Engineer: The target is an FeS cluster biogenesis domain-containing protein from Gemella.

Target sequence: MKFTFTDSAIEYILKQINKFDEITYDIIIDYADGNSPYNENISGCHCQVYDKYRVLIVSKNDVNIKWSKYDKQVESNLGSVYFPSYYDMMFDKNNVFDYKDFTLNLKSEAGIIADQVQLIIKL

Starting nanobody, numbered sequentially: QLQLVESGGGLVQAGGSLRLSCTASGSPFFFGWFRQGPGKEREFVAVIMLKDDETYYVDSVKGRFTISRDNAKNTLYLQMNSLKSEDTAVYYCAAIRYAPSGFTLYWGKGTRVTVSS

Modelled complex:
């Protein structure tokens, strides 16, 4: 399994970073559920607010991250990313993040996996 | 570790030109130029794509500013023409280096540009 970010996805991600100190970022790729970090529960909502593919850009050693849940490191063109092996079946062998039509999307050789990937930047 | 040093800022009359340079102490992947005007947040000005040198500009500088890089000199440039008073800002270059996991984002200390009317 590996992840690739297109140049447009990298540009989009880097433009969203609004902290201008020298910082090393870790990248987390996951699938949001009720137990995921930074999960937004909408109390009283009639819609389903979970079930999203996510890219998290976090400071190294962020104390709000349950790092034990992200038990795997996976190759990418932005360095190794943290990944929860529990969700292995939600991804393909070669996964590509692209920024297109004002959304971050995820695709593989089999087609579009997700057309609205959530980007979370936690500084 | 990696140092980015901007130069070429100064006082210039409206309609004038300046060329900014950003020299790196190593071989980073240059990302682009950002600026911070008085009382404003830092915003992007021009970016250069890491792989294919494709460029992108904020609308307010299109046709007036040109980003370029010289990898042999580890230097990023911003040519600024037809300068306006609203271009007054501290200009910062940005670059990345890949870490064993993730990446590190580096910023220069900035160079001041003042455009007088």
């Amino acid at each position: 399994m590996k992840f690739t970010f297109t140049d447009s996805a990298i540009e989009y991600i880097l433009k969203q970073i609004n902290k201008f100190d020298e910082i090393t970022y870790d990248i987390i790729i996951d699938y949001a559920d009720g137990n995921s970090p930074y999960n937004e529960n909408i109390s009283g909502c009639h819609c389903q607010v979970y079930d999203k593919y996510r890219v998290l850009i976090v400071s190294k050693n962020d104390v709000n991250i349950k790092w034990s849940k992200y038990d795997k490191q996976v190759e990418s063109n932005l360095g190794s990313v943290y990944f929860p092996s529990y969700y292995d079946m939600m991804f393909d062998k070669n996964n590509v993040f692209d920024y297109k039509d004002f959304t971050l999307n995820l695709k593989s050789e089999a087609g579009i996996i997700a057309d609205q990937v959530q980007l979370i930047i936690k500084l | 570790q990696l140092q980015l040093v901007e130069s070429g800022g100064g006082l210039v009359q409206a309609g004038g030109s300046l060329r900014l340079s950003c020299t790196a102490s190593g071989s980073p992947f240059f990302f682009g130029w950002f600026r911070q005007g008085p009382g404003k947040e830092r915003e992007f000005v021009a970016v250069i794509m890491l792989k294919d040198d494709e460029t992108y500009y904020v609308d307010s500088v299109k046709g007036r500013f040109t980003i370029s890089r010289d990898n042999a000199k580890n230097t990023l440039y911003l040519q600024m023409n037809s300068l306006k008073s609203e271009d007054t800002a501290v200009y910062y270059c940005a670059a990345i280096r890949y870490a064993p996991s993730g990446f590190t984002l580096y910023w220069g200390k900035g160079t001041r540009v003042t455009v007088s009317s």

Analyst: Every structure and outcome here is a computer prediction, not a measurement.

Engineer: What do the binder replacements L105I and Y106G do?

Analyst: L105 rests against target I17 and Y25 and pairs backbones with I23, while Y106 touches target E22. The mutant ranks worse and has no reliable pose. Losing the ring and loosening the backbone with glycine may unsettle that pairing.

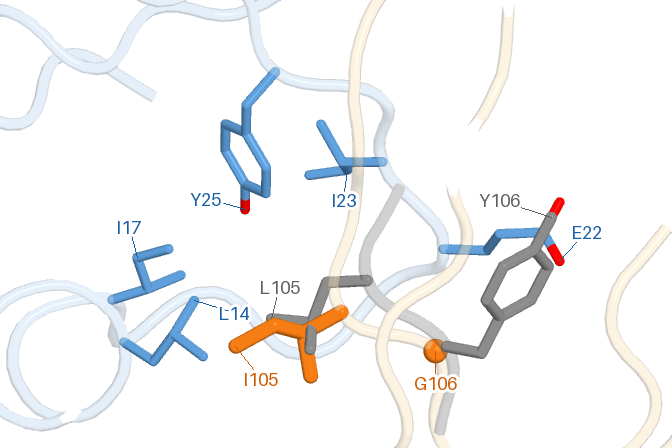
L105I and Y106G on the earlier pose near target I17, E22, I23 and Y25, with old side chains gray, new ones orange and target residues blue. Each close-up shows one of several predicted models, with close polar atoms joined by dashes; only those that persist from model to model count as bonds in the text.

Engineer: And Y98S, where the tyrosine lies against target L78?

Analyst: It ranks better and becomes the working design. Serine still touches L78, while binder F30, F103 and L105 gain contacts with target I10, I57 and L14, respectively. A smaller residue may let the loops settle differently.

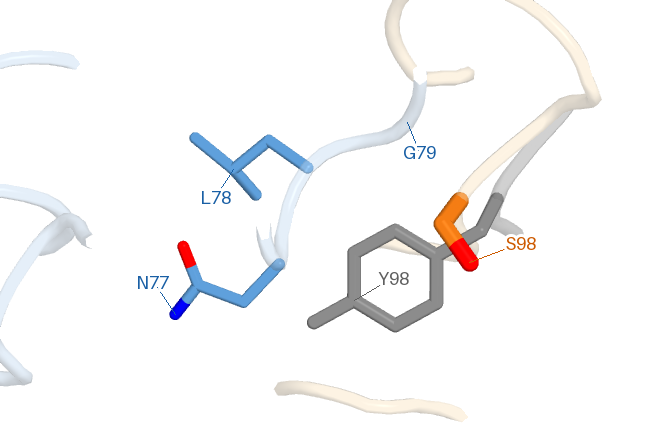
Y98S beside target N77, L78 and G79.

Engineer: What about F30L, S98T and F103D?

Analyst: F30 touches target I10 and E11, and S98 touches target L78. F103 pairs backbones with target Y25 in a hydrophobic patch including I17, I27 and I57. This combination ranks worse. The pose shifts, L30 makes little contact and T98 has no steady partner. D103 keeps the pairing and bonds to target S80's backbone, but its charge may be costly there.

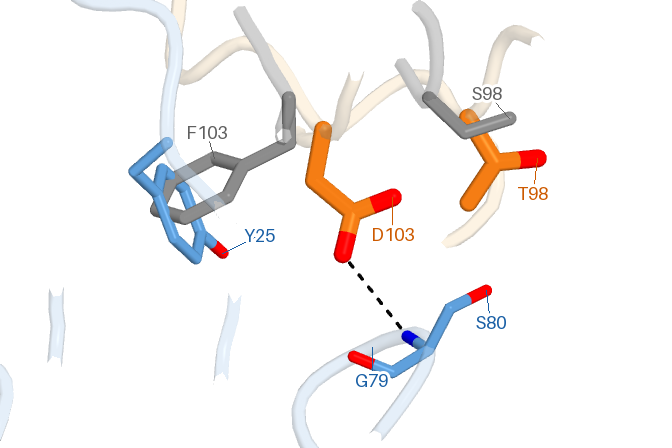
F103D and S98T near target Y25, G79 and S80, with the old binder laid onto the new pose.

Engineer: How do M49F, S101N and F103Y fare?

Analyst: M49 touches target D7, S101 hydrogen-bonds to target D26 and K60, and F103 occupies the hydrophobic patch. The mutant ranks far worse, with no dependable placement. All three side chains grow, so crowding is one possibility.

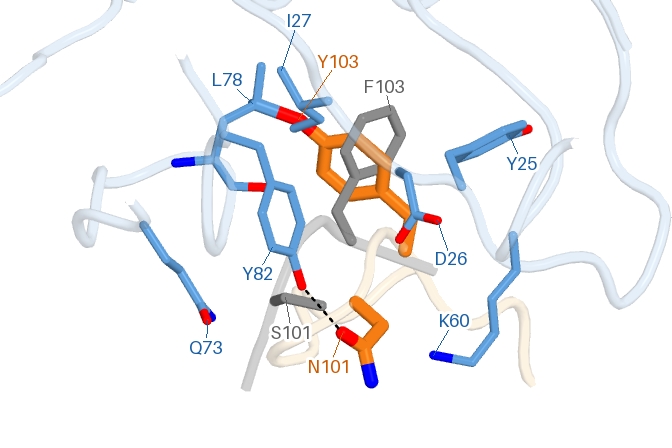
F103Y and S101N near target Y25, D26, I27 and K60.

Engineer: What happens with P100A?

Analyst: The proline's backbone hydrogen-bonds to target S80. Alanine ranks worse. It only grazes target Q73 and S80, and neighboring binder residues lose contacts, suggesting that proline's rigidity helps shape this loop.

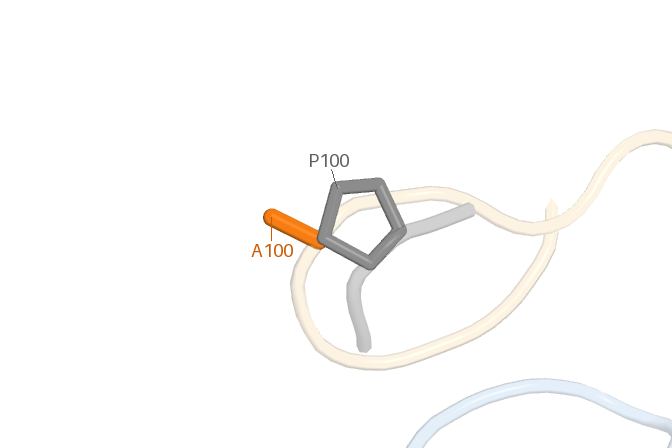
P100A, with no target residue close enough to draw.

Engineer: Suppose the replacements are F29L, F30V and D53G.

Analyst: F29 meets target I10 and L78, F30 meets target I10 and E11, and D53 has no steady partner. Together they rank better and are carried forward. L29 and V30 only brush the target, but M49 gains contact with target I10 and Y56 with target S8. Trimming the rings may let these residues approach the helix, though glycine could also contribute.

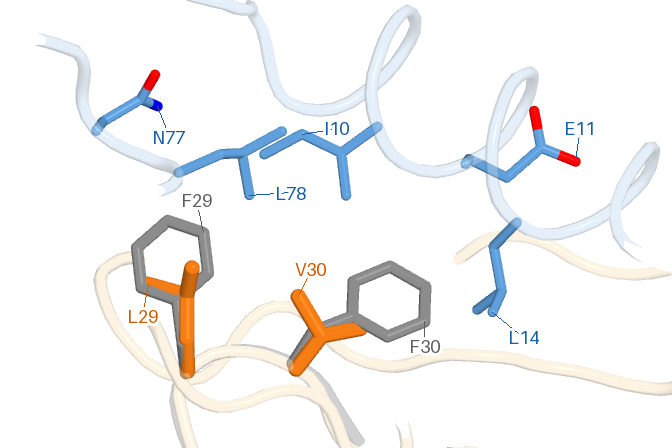
F30V and F29L near target I10, E11, L14 and L78.

Engineer: And M49Q, E54S and F103N?

Analyst: M49 lies against target D7, I10 and E11, E54 skims target D7, and F103 still sits in the hydrophobic patch. The mutant ranks better, so all three join the working design. In a shifted pose, Q49 hydrogen-bonds to target D7 and N77, and S54 also bonds to D7. N103 keeps the pairing with target Y25 and bonds to target S80's backbone. These bonds plausibly outweigh the lost aromatic packing, but no single replacement can take the credit.

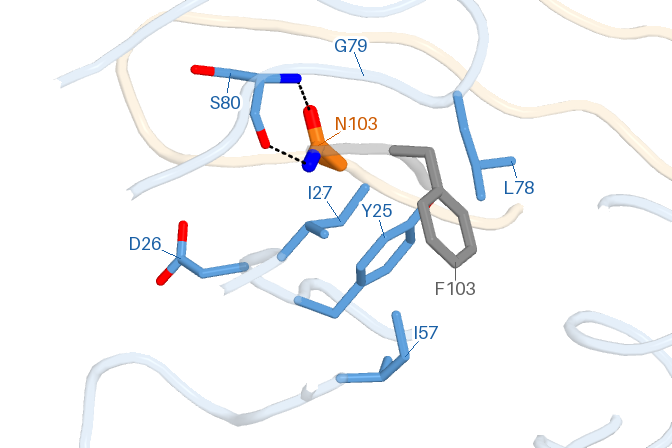
F103N among target Y25, I27, I57, G79 and S80.

Engineer: What about D52S and A99G, where neither old residue steadily touches the target?

Analyst: That pair ranks better and is kept. Neither new residue makes steady contact either, but S98 and W107 gain hydrogen bonds to the target backbone at S80 and D21, respectively. The benefit is probably indirect, perhaps through loop shape.

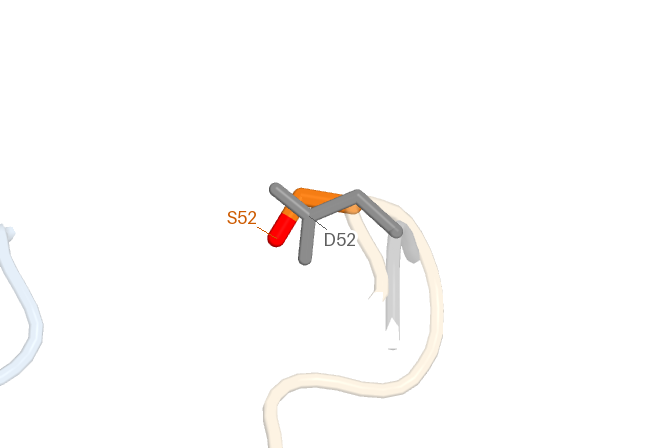
D52S, with no target residue near enough to show.

Engineer: How about Q49F, S54H and Y56K?

Analyst: Q49 bonds to target D7 and N77, S54 to target D7, and Y56 to target E11 while lying along the helix. The result ranks far worse. H54 still bonds to D7 and K56 bonds to target S8, but the E11 bond and both glutamine bonds disappear. Phenylalanine's packing probably cannot replace that polar network.

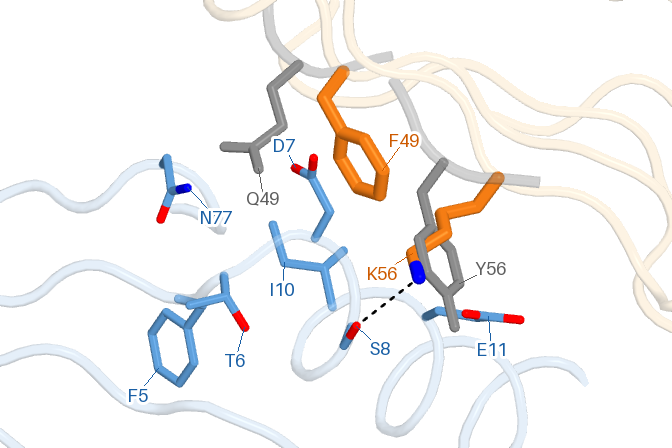
Y56K and Q49F near target D7, S8, I10, E11 and N77.

Engineer: What comes of Q49M with N103Q?

Analyst: Q49 bridges target D7 and N77, and N103 bonds to the target backbone at Y25 and S80. This mutant ranks far worse. Q103 retains those bonds, whereas M49 only touches target I10 and S54 loses its bond to target D7. That points toward position 49 without isolating it.

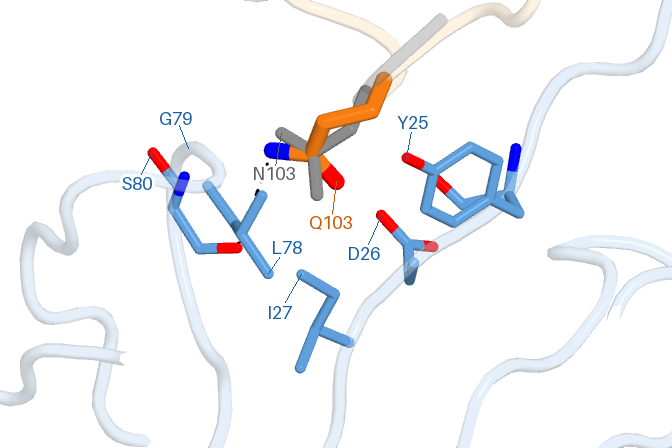
N103Q beside target Y25, G79 and S80.

Engineer: And Q49N, S54H and L105E?

Analyst: Q49 and S54 share target D7, while L105 touches target L14 and pairs backbones with I23. The combination ranks far worse, and no trustworthy pose emerges. Asparagine's shorter reach or glutamate's charge among hydrophobic neighbors could be responsible.

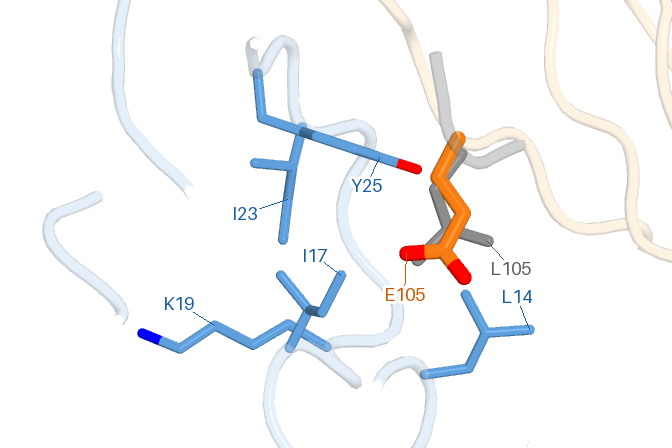
L105E near target L14, I17, I23 and Y25.

Engineer: What do Q49K, L105I and Y106R give?

Analyst: Q49 bonds to target D7 and N77, L105 meets target L14 and I23, and Y106 leans on target E22. The mutant ranks far worse. K49 and R106 form salt bridges with target D7 and E22, yet hydrogen bonds to target N77, S80, T24 and D21 are lost. Pairing opposite charges apparently does not make up for the disturbed fit.

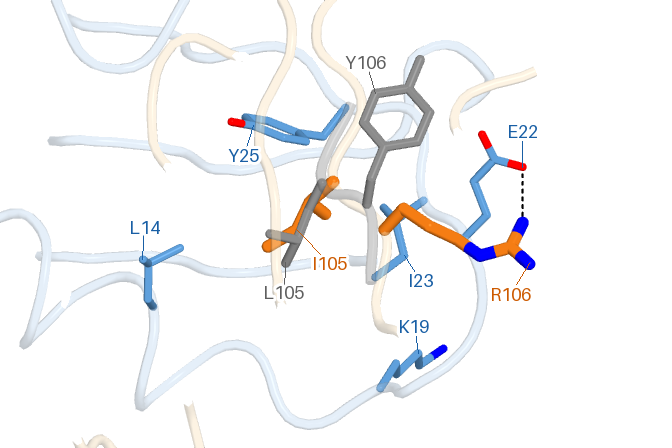
L105I and Y106R near target L14, E22, I23 and Y25.

Engineer: What about Q49K with S98L and S101Q?

Analyst: Besides Q49's bridge, S98 bonds to target S80's backbone, and S101 grazes target T24 and K60. This set ranks far worse, without a reliable pose to explain why. Leucine lacks serine's hydroxyl and lysine cannot mimic glutamine's amide, so either may matter.

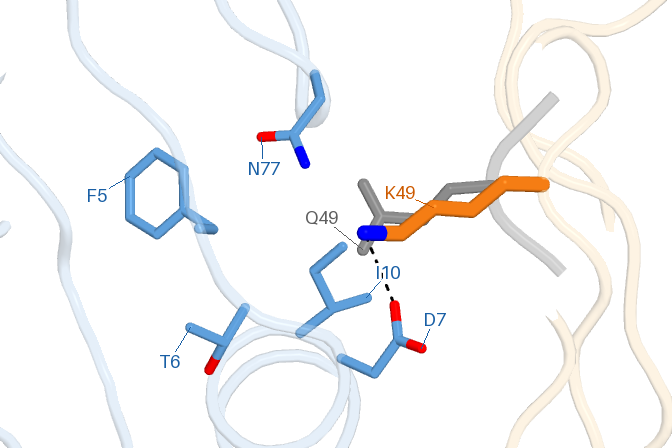
Q49K near target D7, I10 and N77.

Engineer: And G102K alone?

Analyst: The glycine lightly contacts target T24, Y25 and D26. The ranking is essentially unchanged, and the working design keeps glycine. Lysine rests on target T24, and new loop bonds to target E75, Q73 and K60 may offset the loss of binder T104's bond to T24.

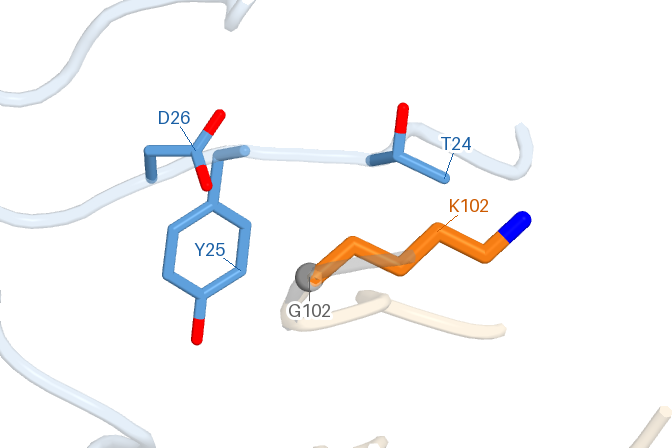
G102K beside target T24, Y25 and D26.

Engineer: What does Q49N do by itself?

Analyst: Glutamine touches target I10 while bridging D7 and N77. Asparagine ranks far worse. It scarcely reaches any of them, and Y56 and W107 lose bonds to target E11 and D21. The same amide sits on a chain one methylene shorter, so reach is the likely issue.

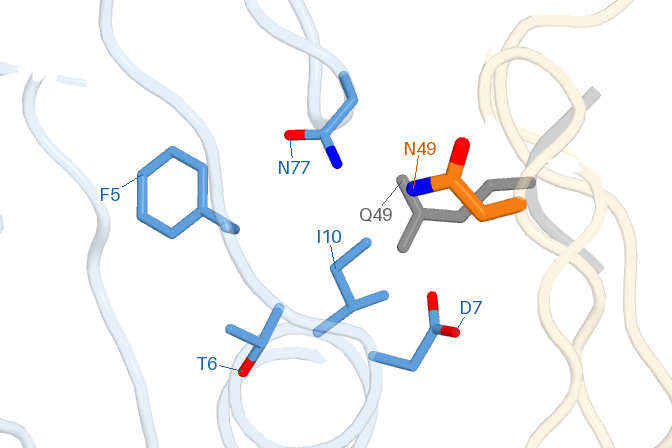
Q49N near target D7, I10 and N77.

Engineer: How do L29N and S54R fare?

Analyst: L29 skims the target loop from S76 to G79, and S54 bonds to target D7. The pair ranks far worse. N29 only brushes target S76, and R54 hardly contacts D7 despite its opposite charge. Arginine may fit poorly, though its effect cannot be separated from that of L29N.

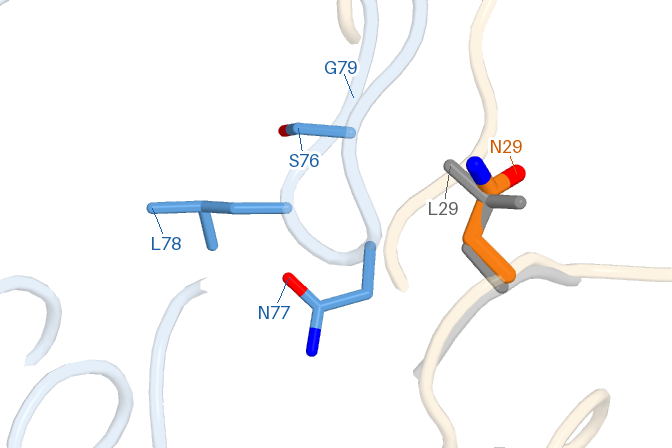
L29N beside target S76, N77, L78 and G79.

Engineer: Which design comes out best overall?

Analyst: The one carrying F29L, F30V, M49Q, D52S, D53G, E54S, Y98S, A99G and F103N. It ranks far better than the start, with a confident predicted interface.

Final sequence: QLQLVESGGGLVQAGGSLRLSCTASGSPLVFGWFRQGPGKEREFVAVIQLKSGSTYYVDSVKGRFTISRDNAKNTLYLQMNSLKSEDTAVYYCAAIRSGPSGNTLYWGKGTRVTVSS

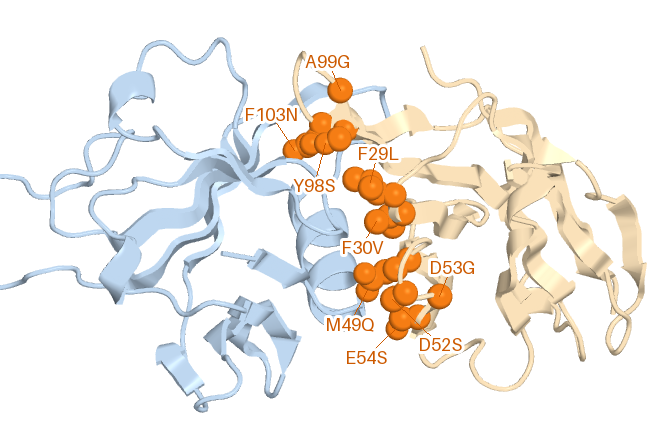
The final complex, with the target pale blue, the binder pale orange and side chains that differ from the start as orange spheres.

Engineer: So what does this target want from a binder?

Analyst: The predictions most clearly favor glutamine at binder position 49, long enough to bridge target D7 and N77. Nearby, they favor a small hydrogen-bonding S54 for target D7 and an aromatic Y56 that bonds to target E11.

Along the target's strand, binder N103 and L105 pair backbones with target Y25 and I23, T104 bonds to target T24, and the rings of Y106 and W107 cover target E22 and F20. A neutral amide at 103 and leucine at 105 appear to suit this site, although both positions change only in combinations. At 98, a small serine is favored, bonding to target S80's backbone.

The predictions argue against shortening Q49 or removing its amide and, less conclusively, against bulk at 54 or 98, acidic residues at 103 or 105, and trading well-placed hydrogen bonds for salt bridges.